# Reshaping a nanobody against a DUF1653 domain-containing protein

A glutamate on one strand of the target, a DUF1653 domain-containing protein, marks the site where the starting nanobody (VHH) sits. Nothing here comes from a lab: both the structures and the verdict on each swap are computed.

Target sequence: MSHDLPPLIETPPGLYRHYKGQLYEVVGTARHSESLEPMTLYRALYGEKGLWVRPAAMFNEDVVIEGIRQPRFARQPD

Starting nanobody: QVQLQESGGGLVQPGGSLRLSCAASGTSISENIFGWYRQAPGKERELVASIFISGGTNYAESVEGRFTISRDNVKNTLYLQMNSLKPEDTAMYYCRDLVADSWGQGTQVTVSS

Computed backbone of the complex, before any changes:
């Protein structure tokens, strides 16, 4: 098996706002150890400030809410 | 209520160093995202450096390699170490809690020719 991994498409670390208004810090991006899928590691900036992961493609995608296309998570000035 | 108080500014010759401090209350330096900003006369306020909860940092291109942002979680204090100072670094320096959008009153840094 080759150890040539596809390029890791990273989510830039920093401050992000979810389209519902909540703020998050992106800590970084990693590969899922079994699927090799890029995963965005991020932290809620509210409540208990828990750590979460989701596929980087899903984190970085746009969503359509009431006919308006917008980022799922928008990079904020930081 | 968040309160931020900067100190450590002053007059320094080109090539010199200063360390700025920002004492915080009503917010936790380690549990929030903080930054240093500066504003020179007649210019817009610009982000100089930021530090994230993870400990990651970001720097303006004009100061990278010369300035270092850091924090002391026990003293609840944010720092900016400024080395190799240039006249272009002359400005009022402010600390900011980026999530609460709270600002200090500023400390003047003057790099004389």
């Amino acid at each position: 098996m080759s150890h040539d991994l596809p390029p890791l498409i990273e989510t830039p670390p920093g401050l992000y706002r979810h389209y519902k208004g909540q703020l998050y810090e992106v800590v970084g991006t990693a590969r899922h150890s079994e699927s090799l899928e890029p995963m965005t590691l991020y932290r809620a900036l509210y409540g208990e400030k828990g750590l979460w992961v989701r596929p980087a493609a899903m984190f970085n995608e746009d969503v359509v809410i009431e006919g308006i296309r917008q980022p799922r998570f928008a990079r904020q000035p930081d | 209520q968040v309160q931020l108080q900067e100190s450590g500014g002053g007059l320094v010759q080109p090539g010199g160093s200063l360390r700025l401090s920002c004492a915080a209350s009503g917010t936790s330096i380690s549990e929030n995202i903080f930054g240093w900003y500066r504003q020179a006369p007649g210019k817009e306020r610009e982000l100089v450096a930021s530090i994230f909860i993870s400990g990651g940092t970001n720097y303006a291109e004009s100061v990278e390699g010369r300035f270092t942002i850091s924090r002391d979680n026990v003293k609840n204090t944010l720092y900016l170490q400024m080395n190799s100072l240039k006249p272009e670094d002359t400005a009022m320096y402010y600390c900011r809690d980026l999530v609460a959008d709270s600002w200090g009153q500023g400390t003047q840094v003057t790099v004389s020719s």

Numbering is sequential along each chain, with no antibody scheme. The glutamate is the target's E25, and the binder reaches it from CDR1 and CDR2. Each candidate is built from, and compared with, the best design so far, called the reference. Swaps are always in the binder.

## 1. I33R+F52K

What happens when I33 in CDR1 and F52 in CDR2 both become positively charged?

Result: The candidate ranks far worse. In the reference, I33 rests against the target's L15 and E25, and F52 against its G14, E25 and D78. With the swaps, no reliable pose emerges. Positive charges might seem to suit these acidic neighbours, but they probably cannot replace the lost nonpolar packing.

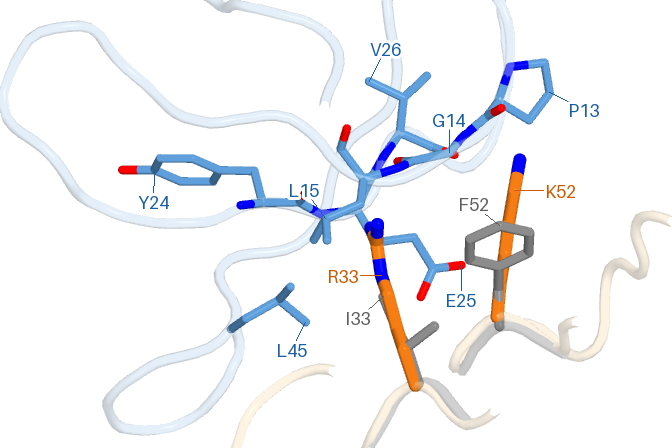
I33R+F52K laid onto the earlier pose near the target's L15 and E25, with old side chains gray, new ones orange and target residues blue. Here and below, any dashes link polar atoms that lie close in one sampled model; only those that persist from model to model count as bonds in the text.

## 2. F52R+L98Y

How does arginine at 52 fare alongside tyrosine at 98 in CDR3?

Result: This pair is expected to be a much weaker binder. F52 and L98 both touch the target's last residue, D78, in the reference, whereas the candidate cannot be placed with confidence. Losing the phenyl ring, adding bulk at 98, or both could be responsible.

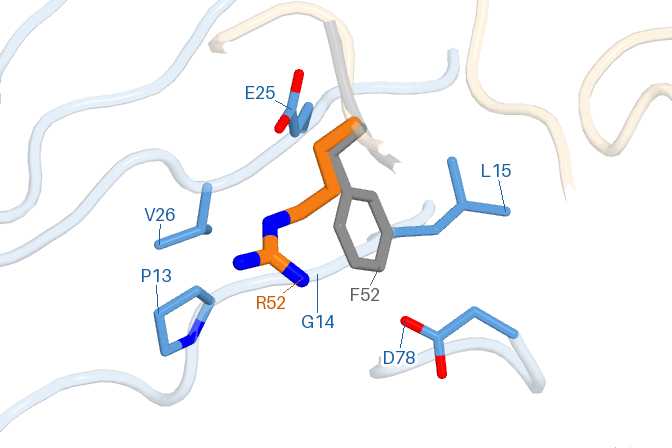
F52R with the target's G14, E25 and D78.

## 3. F52Q+V99S

What about neutral polar side chains at 52 and at 99 in CDR3?

Result: The ranking falls steeply. V99 only grazes the target's L23 and L45, while F52 lies across its G14 and E25. Both swaps remove nonpolar surface, and the binder's position becomes uncertain. Added charge is evidently not the only way to upset this interface.

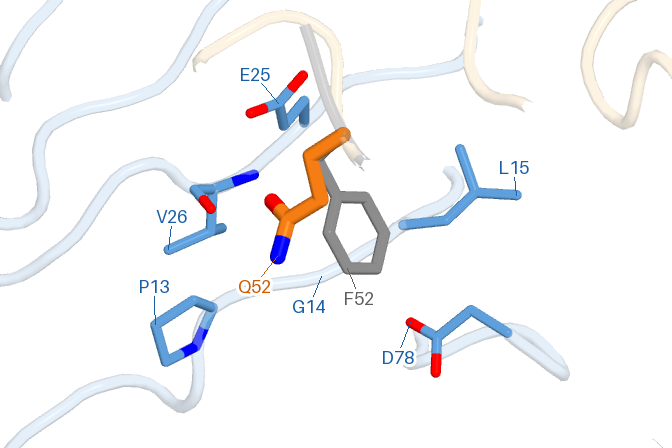
F52Q laid onto the earlier pose beside the target's G14, L15 and E25.

## 4. F52W+N58M+L98I

How does a larger ring at 52 do with methionine at 58 in CDR2 and isoleucine at 98?

Result: It ranks far worse. In the reference, the target's D78 meets F52 and L98 and is brushed by N58. The swaps alter all these neighbours, and no dependable pose remains. Tryptophan may be too large for the space beside the target's G14, though its effect is not isolated.

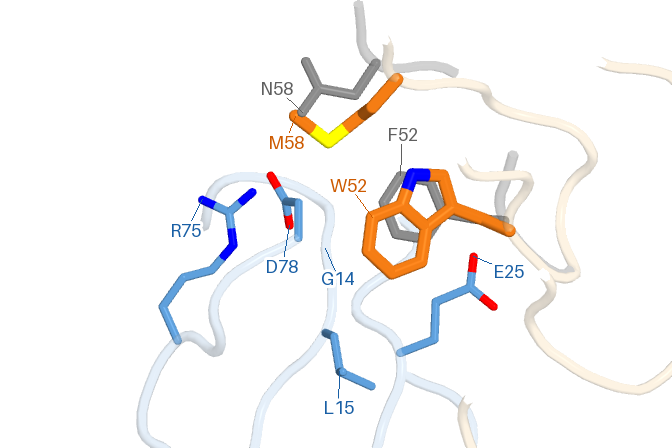
F52W+N58M among the target's G14, E25, R75 and D78.

## 5. E31K+I33V

What follows from reversing the charge at 31 and shortening 33, both in CDR1?

Result: A much weaker binder is predicted. The reference's E31 hydrogen-bonds through its backbone to the target's K49, and I33 covers the target's L15 and E25. The candidate has no convincing placement. A lysine facing K49 could be repelled, although the smaller valine might also contribute.

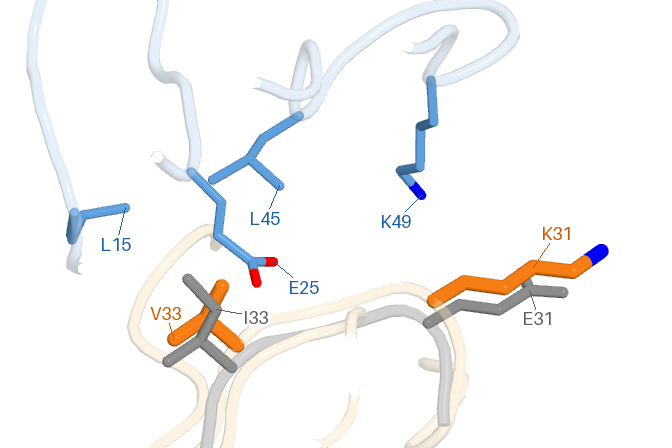
E31K+I33V near the target's L15, E25, L45 and K49.

## 6. S50K+I53L+S54E

What does CDR2 do with lysine, leucine and glutamate at these positions?

Result: The candidate ranks about level with the reference, which stays. The pose, however, is different. Previously, I53 and S54 hydrogen-bond to the target's E25 and lean on its R43 and V27 respectively; L53 and E54 make no lasting contact. Position 50 trades a hydrogen bond to the target's D78 backbone for bonds to its Y19 backbone and Q70. A similar rank can hide a different interface.

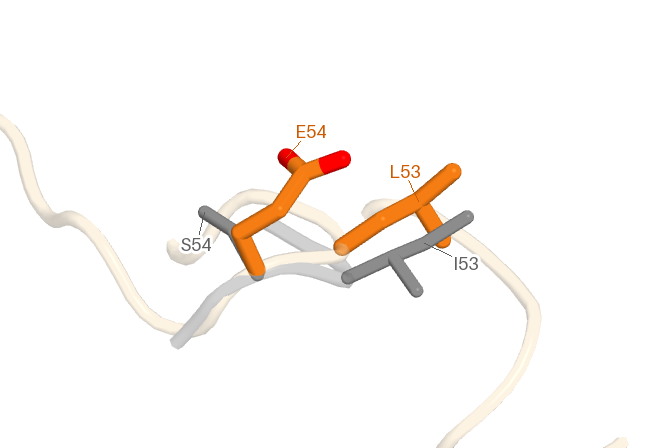
I53L+S54E, with the old binder laid onto the new pose and no target residue near enough to draw.

## 7. S50F+F52L+I53A

What if CDR2 gains a ring at 50, loses one at 52 and shrinks at 53?

Result: This combination ranks far below the reference and yields no trustworthy pose. It removes the S50 hydroxyl that bonds to the target's D78 backbone, the flat ring against its G14, and most of the side chain touching its R43. Any of these losses could matter.

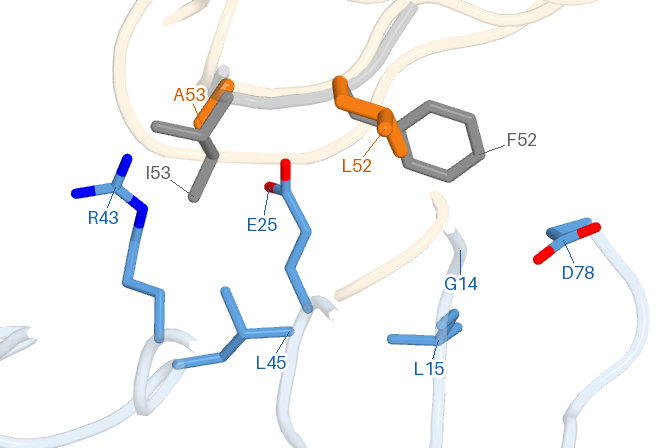
F52L+I53A laid onto the earlier pose near the target's G14, E25 and R43.

## 8. I53V+G56Y+L98R

How do valine at 53, tyrosine at 56 in CDR2 and arginine at 98 perform together?

Result: The candidate ranks better and becomes the reference. V53 keeps isoleucine's backbone bond to the target's E25 and its contact with R43. Y56 reaches the target's P13, where glycine had no stable contact. L98 merely rested on the target's D78; R98 adds a salt bridge to it, a hydrogen bond to the P77 backbone and packing against L15.

Elsewhere, the binder's E31 exchanges its backbone bond to K49 for a salt bridge, and framework Y37 meets D78 as S50 and F52 let go. The ring on proline and the charge pairing at 98 are both plausible sources of the gain.

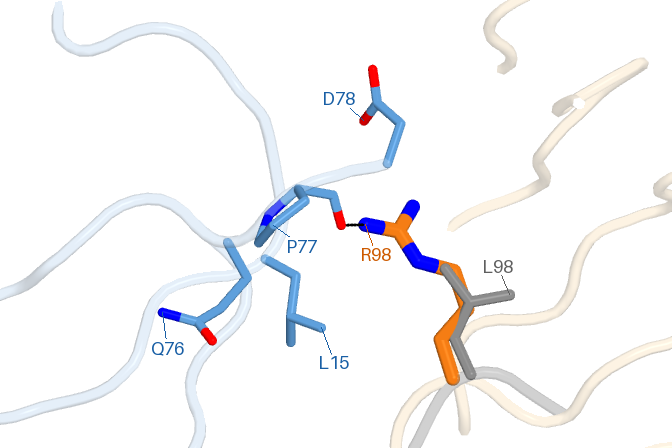
L98R with the target's L15, P77 and D78.

## 9. V53N+Y56I+V99L

What comes of a polar side chain at 53, with isoleucine at 56 and leucine at 99?

Result: The candidate is expected to bind much more weakly. In the reference, V53, Y56 and V99 sit against the target's R43, P13 and L45 respectively. With all of them reshaped, the pose is too uncertain to show which change does the harm.

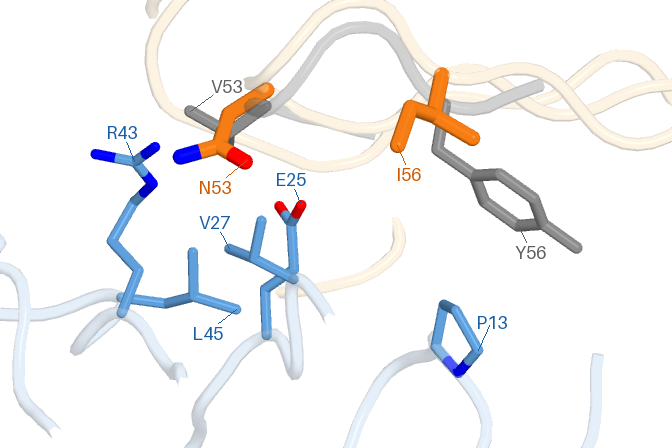
V53N+Y56I laid onto the earlier pose near the target's P13, E25 and R43.

## 10. F52W+V53A+S54H

How does CDR2 respond to larger rings on either side of an alanine?

Result: It ranks far worse. The reference's 52–54 stretch wraps the target's E25, with S54 bonding through both backbone and hydroxyl while touching the target's V27. No firm pose is found after the swaps. Tryptophan and histidine may crowd a segment that has to approach the strand closely.

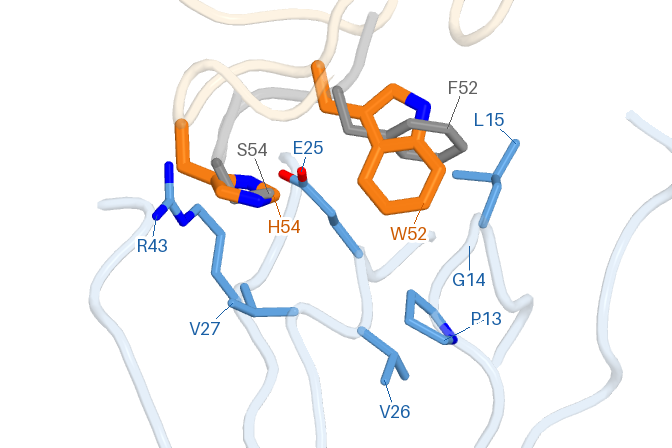
F52W+S54H beside the target's G14, E25 and V27.

## 11. E31M+I33V

What happens with methionine at 31 and valine at 33?

Result: This candidate is expected to be a stronger binder and takes over as the reference. M31 gives up the salt bridge to the target's K49 but still lies against it and restores the backbone hydrogen bond. Methionine plausibly suits the lysine's hydrocarbon stem. V33 keeps the target's L45 while releasing L15 and E25, and the binder's F52 picks up L15.

I33V also appears in candidate 5, which points to E31K as the problem there, although the reference has since changed.

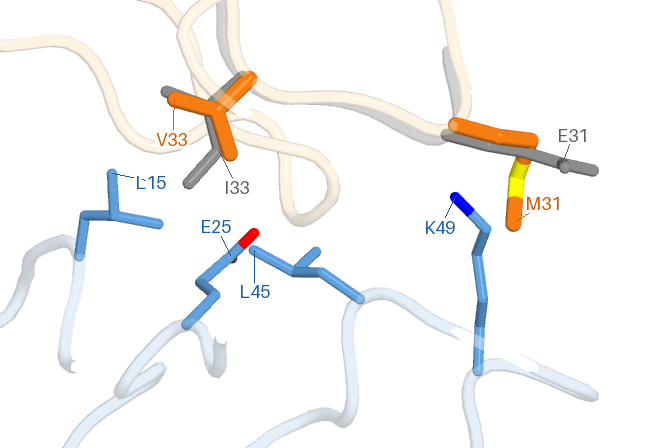
E31M+I33V with the target's L15, E25, L45 and K49.

## 12. F52Y+R98I+V99Y

How do tyrosines at 52 and 99 fare with isoleucine at 98?

Result: The candidate ranks far worse, with no settled pose. Isoleucine cannot reproduce R98's bonds to the target's P77 backbone and D78. Tyrosine also adds bulk where V99 meets the target's L45, and a hydroxyl where F52 meets its G14, L15 and E25. The hydroxyl alone cannot be blamed.

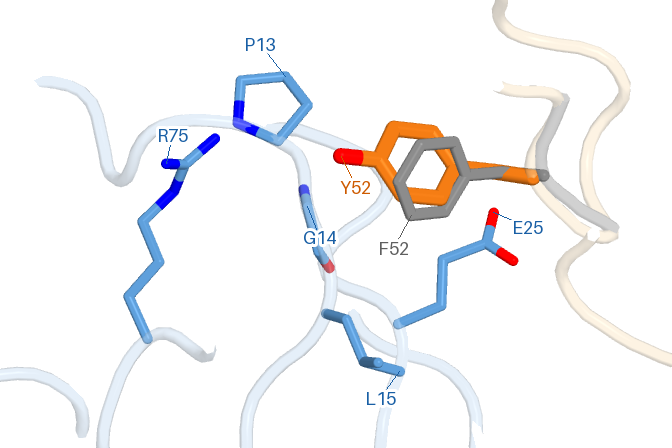
F52Y laid onto the earlier pose near the target's G14, L15 and E25.

## 13. V33Y+N58G+R98F

What about aromatic rings at 33 and 98, with glycine at 58?

Result: Predicted binding is much weaker, and the placement is unreliable. Tyrosine may not fit where V33 touches the target's L45, and phenylalanine cannot form R98's salt bridge to the target's D78. N58 only skims D78, so little direct contact is at stake there.

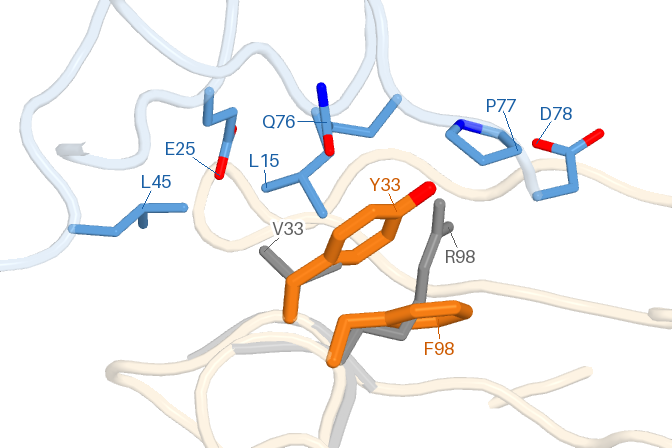
V33Y+R98F laid onto the earlier pose near the target's L45, P77 and D78.

## 14. V53L+S54R

What do longer side chains at 53 and 54 bring?

Result: They rank far worse. Arginine could in principle pair with the target's E25, yet no credible pose appears. V53 and S54 hold that glutamate through their backbones, and larger side chains near the target's R43 and V27 may prevent this. Candidate 6, which also pairs L53 with a larger residue at 54, loses the same bonds.

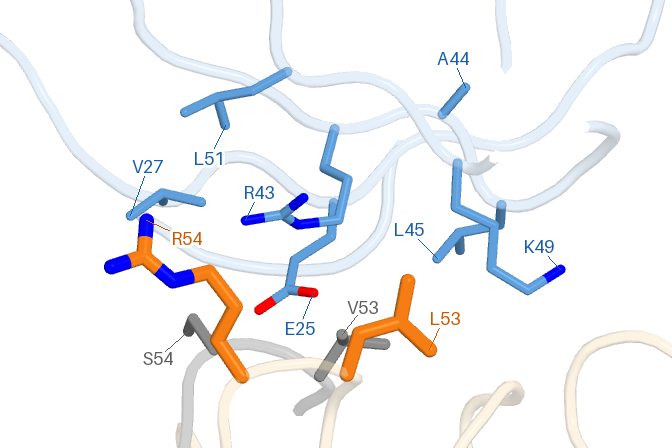
V53L+S54R among the target's E25, V27 and R43.

## 15. M31Q+N32D+V99I

How does a more polar CDR1 combine with isoleucine at 99?

Result: The ranking drops a long way. Q31 still touches the target's K49 but lacks M31's backbone bond, and D32, like N32, hardly reaches that lysine. I99 meets the target's L15 and L23 instead of L45, which the binder's V33 also loses. Giving up L45 and loosening the hold on K49 may together explain the fall.

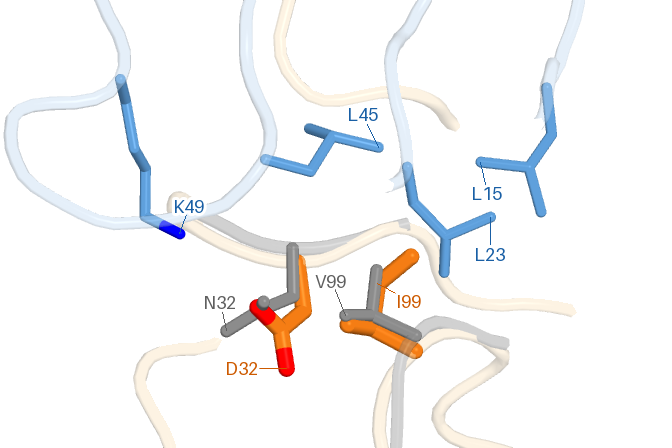
N32D+V99I with the target's L15, L23, L45 and K49.

## 16. V53I+V99I

What difference does one extra carbon at both 53 and 99 make?

Result: The candidate is expected to be a far weaker binder. I53, the starting residue, retains valine's contacts with the target's E25 and R43. I99 only brushes the target's L15 and L45, and the binder's Y37 leaves D78. V99I, shared with candidate 15, is the likelier cause, though these modest contact changes do not fully explain so large a drop.

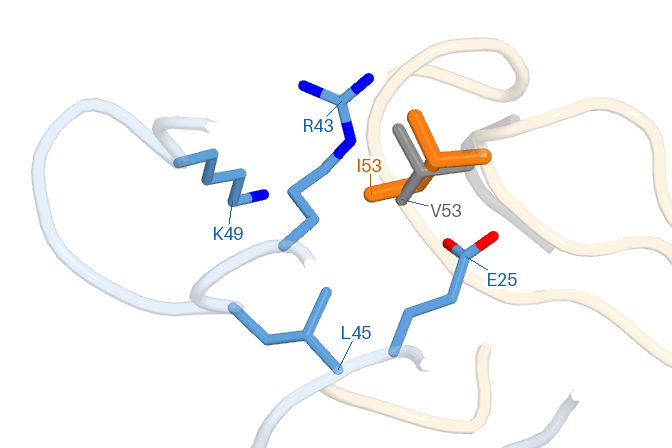
V53I beside the target's E25 and R43.

## 17. M31Q+V53K

What is the effect of glutamine at 31 with lysine at 53?

Result: It ranks far worse, and the binder cannot be located reliably. M31 and V53 normally lie along the target's K49 and R43. Lysine would put a positive charge beside that arginine, and glutamine offers less nonpolar surface to K49, so either could contribute.

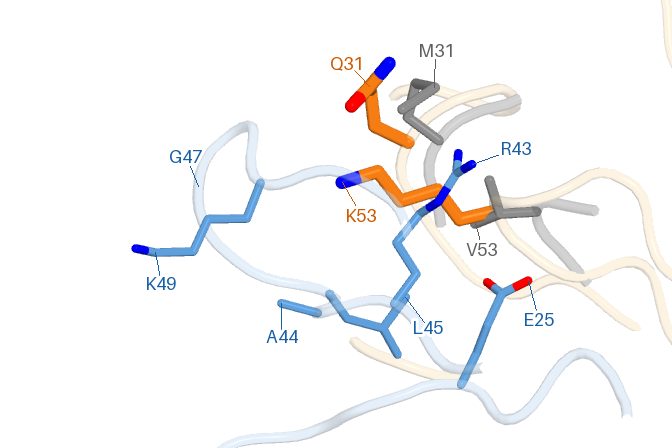
M31Q+V53K near the target's E25, R43 and K49.

## 18. I29V+T57L+N58K

How do valine at 29 in CDR1, and leucine at 57 and lysine at 58 in CDR2, compare?

Result: The candidate ranks better and becomes the reference. Positions 29 and 57 have no lasting target contact before or after. Where N58 only skimmed the target's D78, K58 lies against it and forms a salt bridge, despite the target's positive R75 nearby. That pairing is the likeliest explanation, although the other swaps could act indirectly.

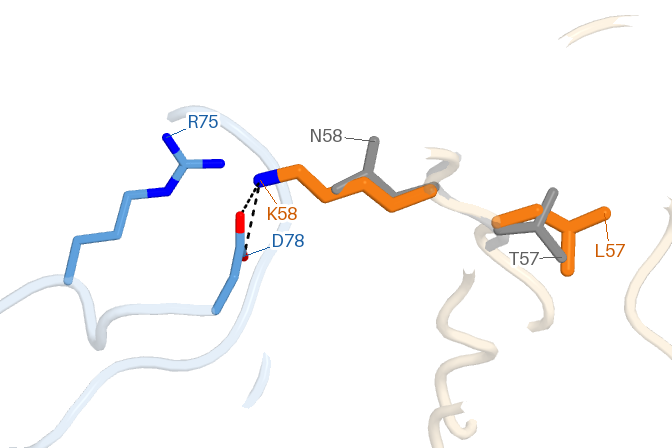
T57L+N58K with the target's R75 and D78.

## The best design

Candidate 18 is the best overall, carrying I29V+E31M+I33V+I53V+G56Y+T57L+N58K+L98R. It ranks far better than the start, and its predicted interface is moderately confident.

Final nanobody: QVQLQESGGGLVQPGGSLRLSCAASGTSVSMNVFGWYRQAPGKERELVASIFVSGYLKYAESVEGRFTISRDNVKNTLYLQMNSLKPEDTAMYYCRDRVADSWGQGTQVTVSS

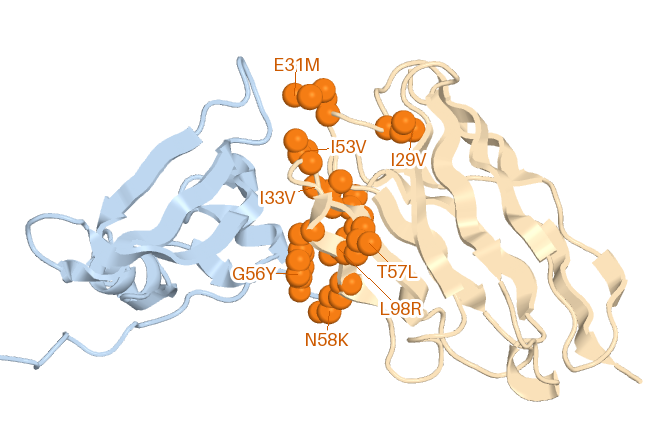
The whole final complex, with the target pale blue, the binder pale orange and side chains that differ from the start as orange spheres.

## What this target wants from a binder

The predictions favor a close fit of CDR2 around the target's E25. That means phenylalanine at 52 over the target's G14 and L15, a branched nonpolar residue such as valine at 53 against R43, and a small serine at 54 bonding to E25. Tyrosine at 56 extends the interface to the target's P13.

Near the target's P77 and D78, they favor long, positive side chains. In the final model, the binder's K58 holds the salt bridge, R98 bonds to the P77 backbone and packs against L15 and D78, and framework Y37 and L47 also rest on D78. On the other flank, they favor methionine at 31 along the target's K49 and compact valines at 33 and 99 against its L45.

The predictions argue against replacing F52 or V99, enlarging S54, putting nonpolar residues in place of R98, and placing lysines opposite the target's K49 or R43. Because every candidate combines swaps, these are patterns across designs, and no single swap is tested alone.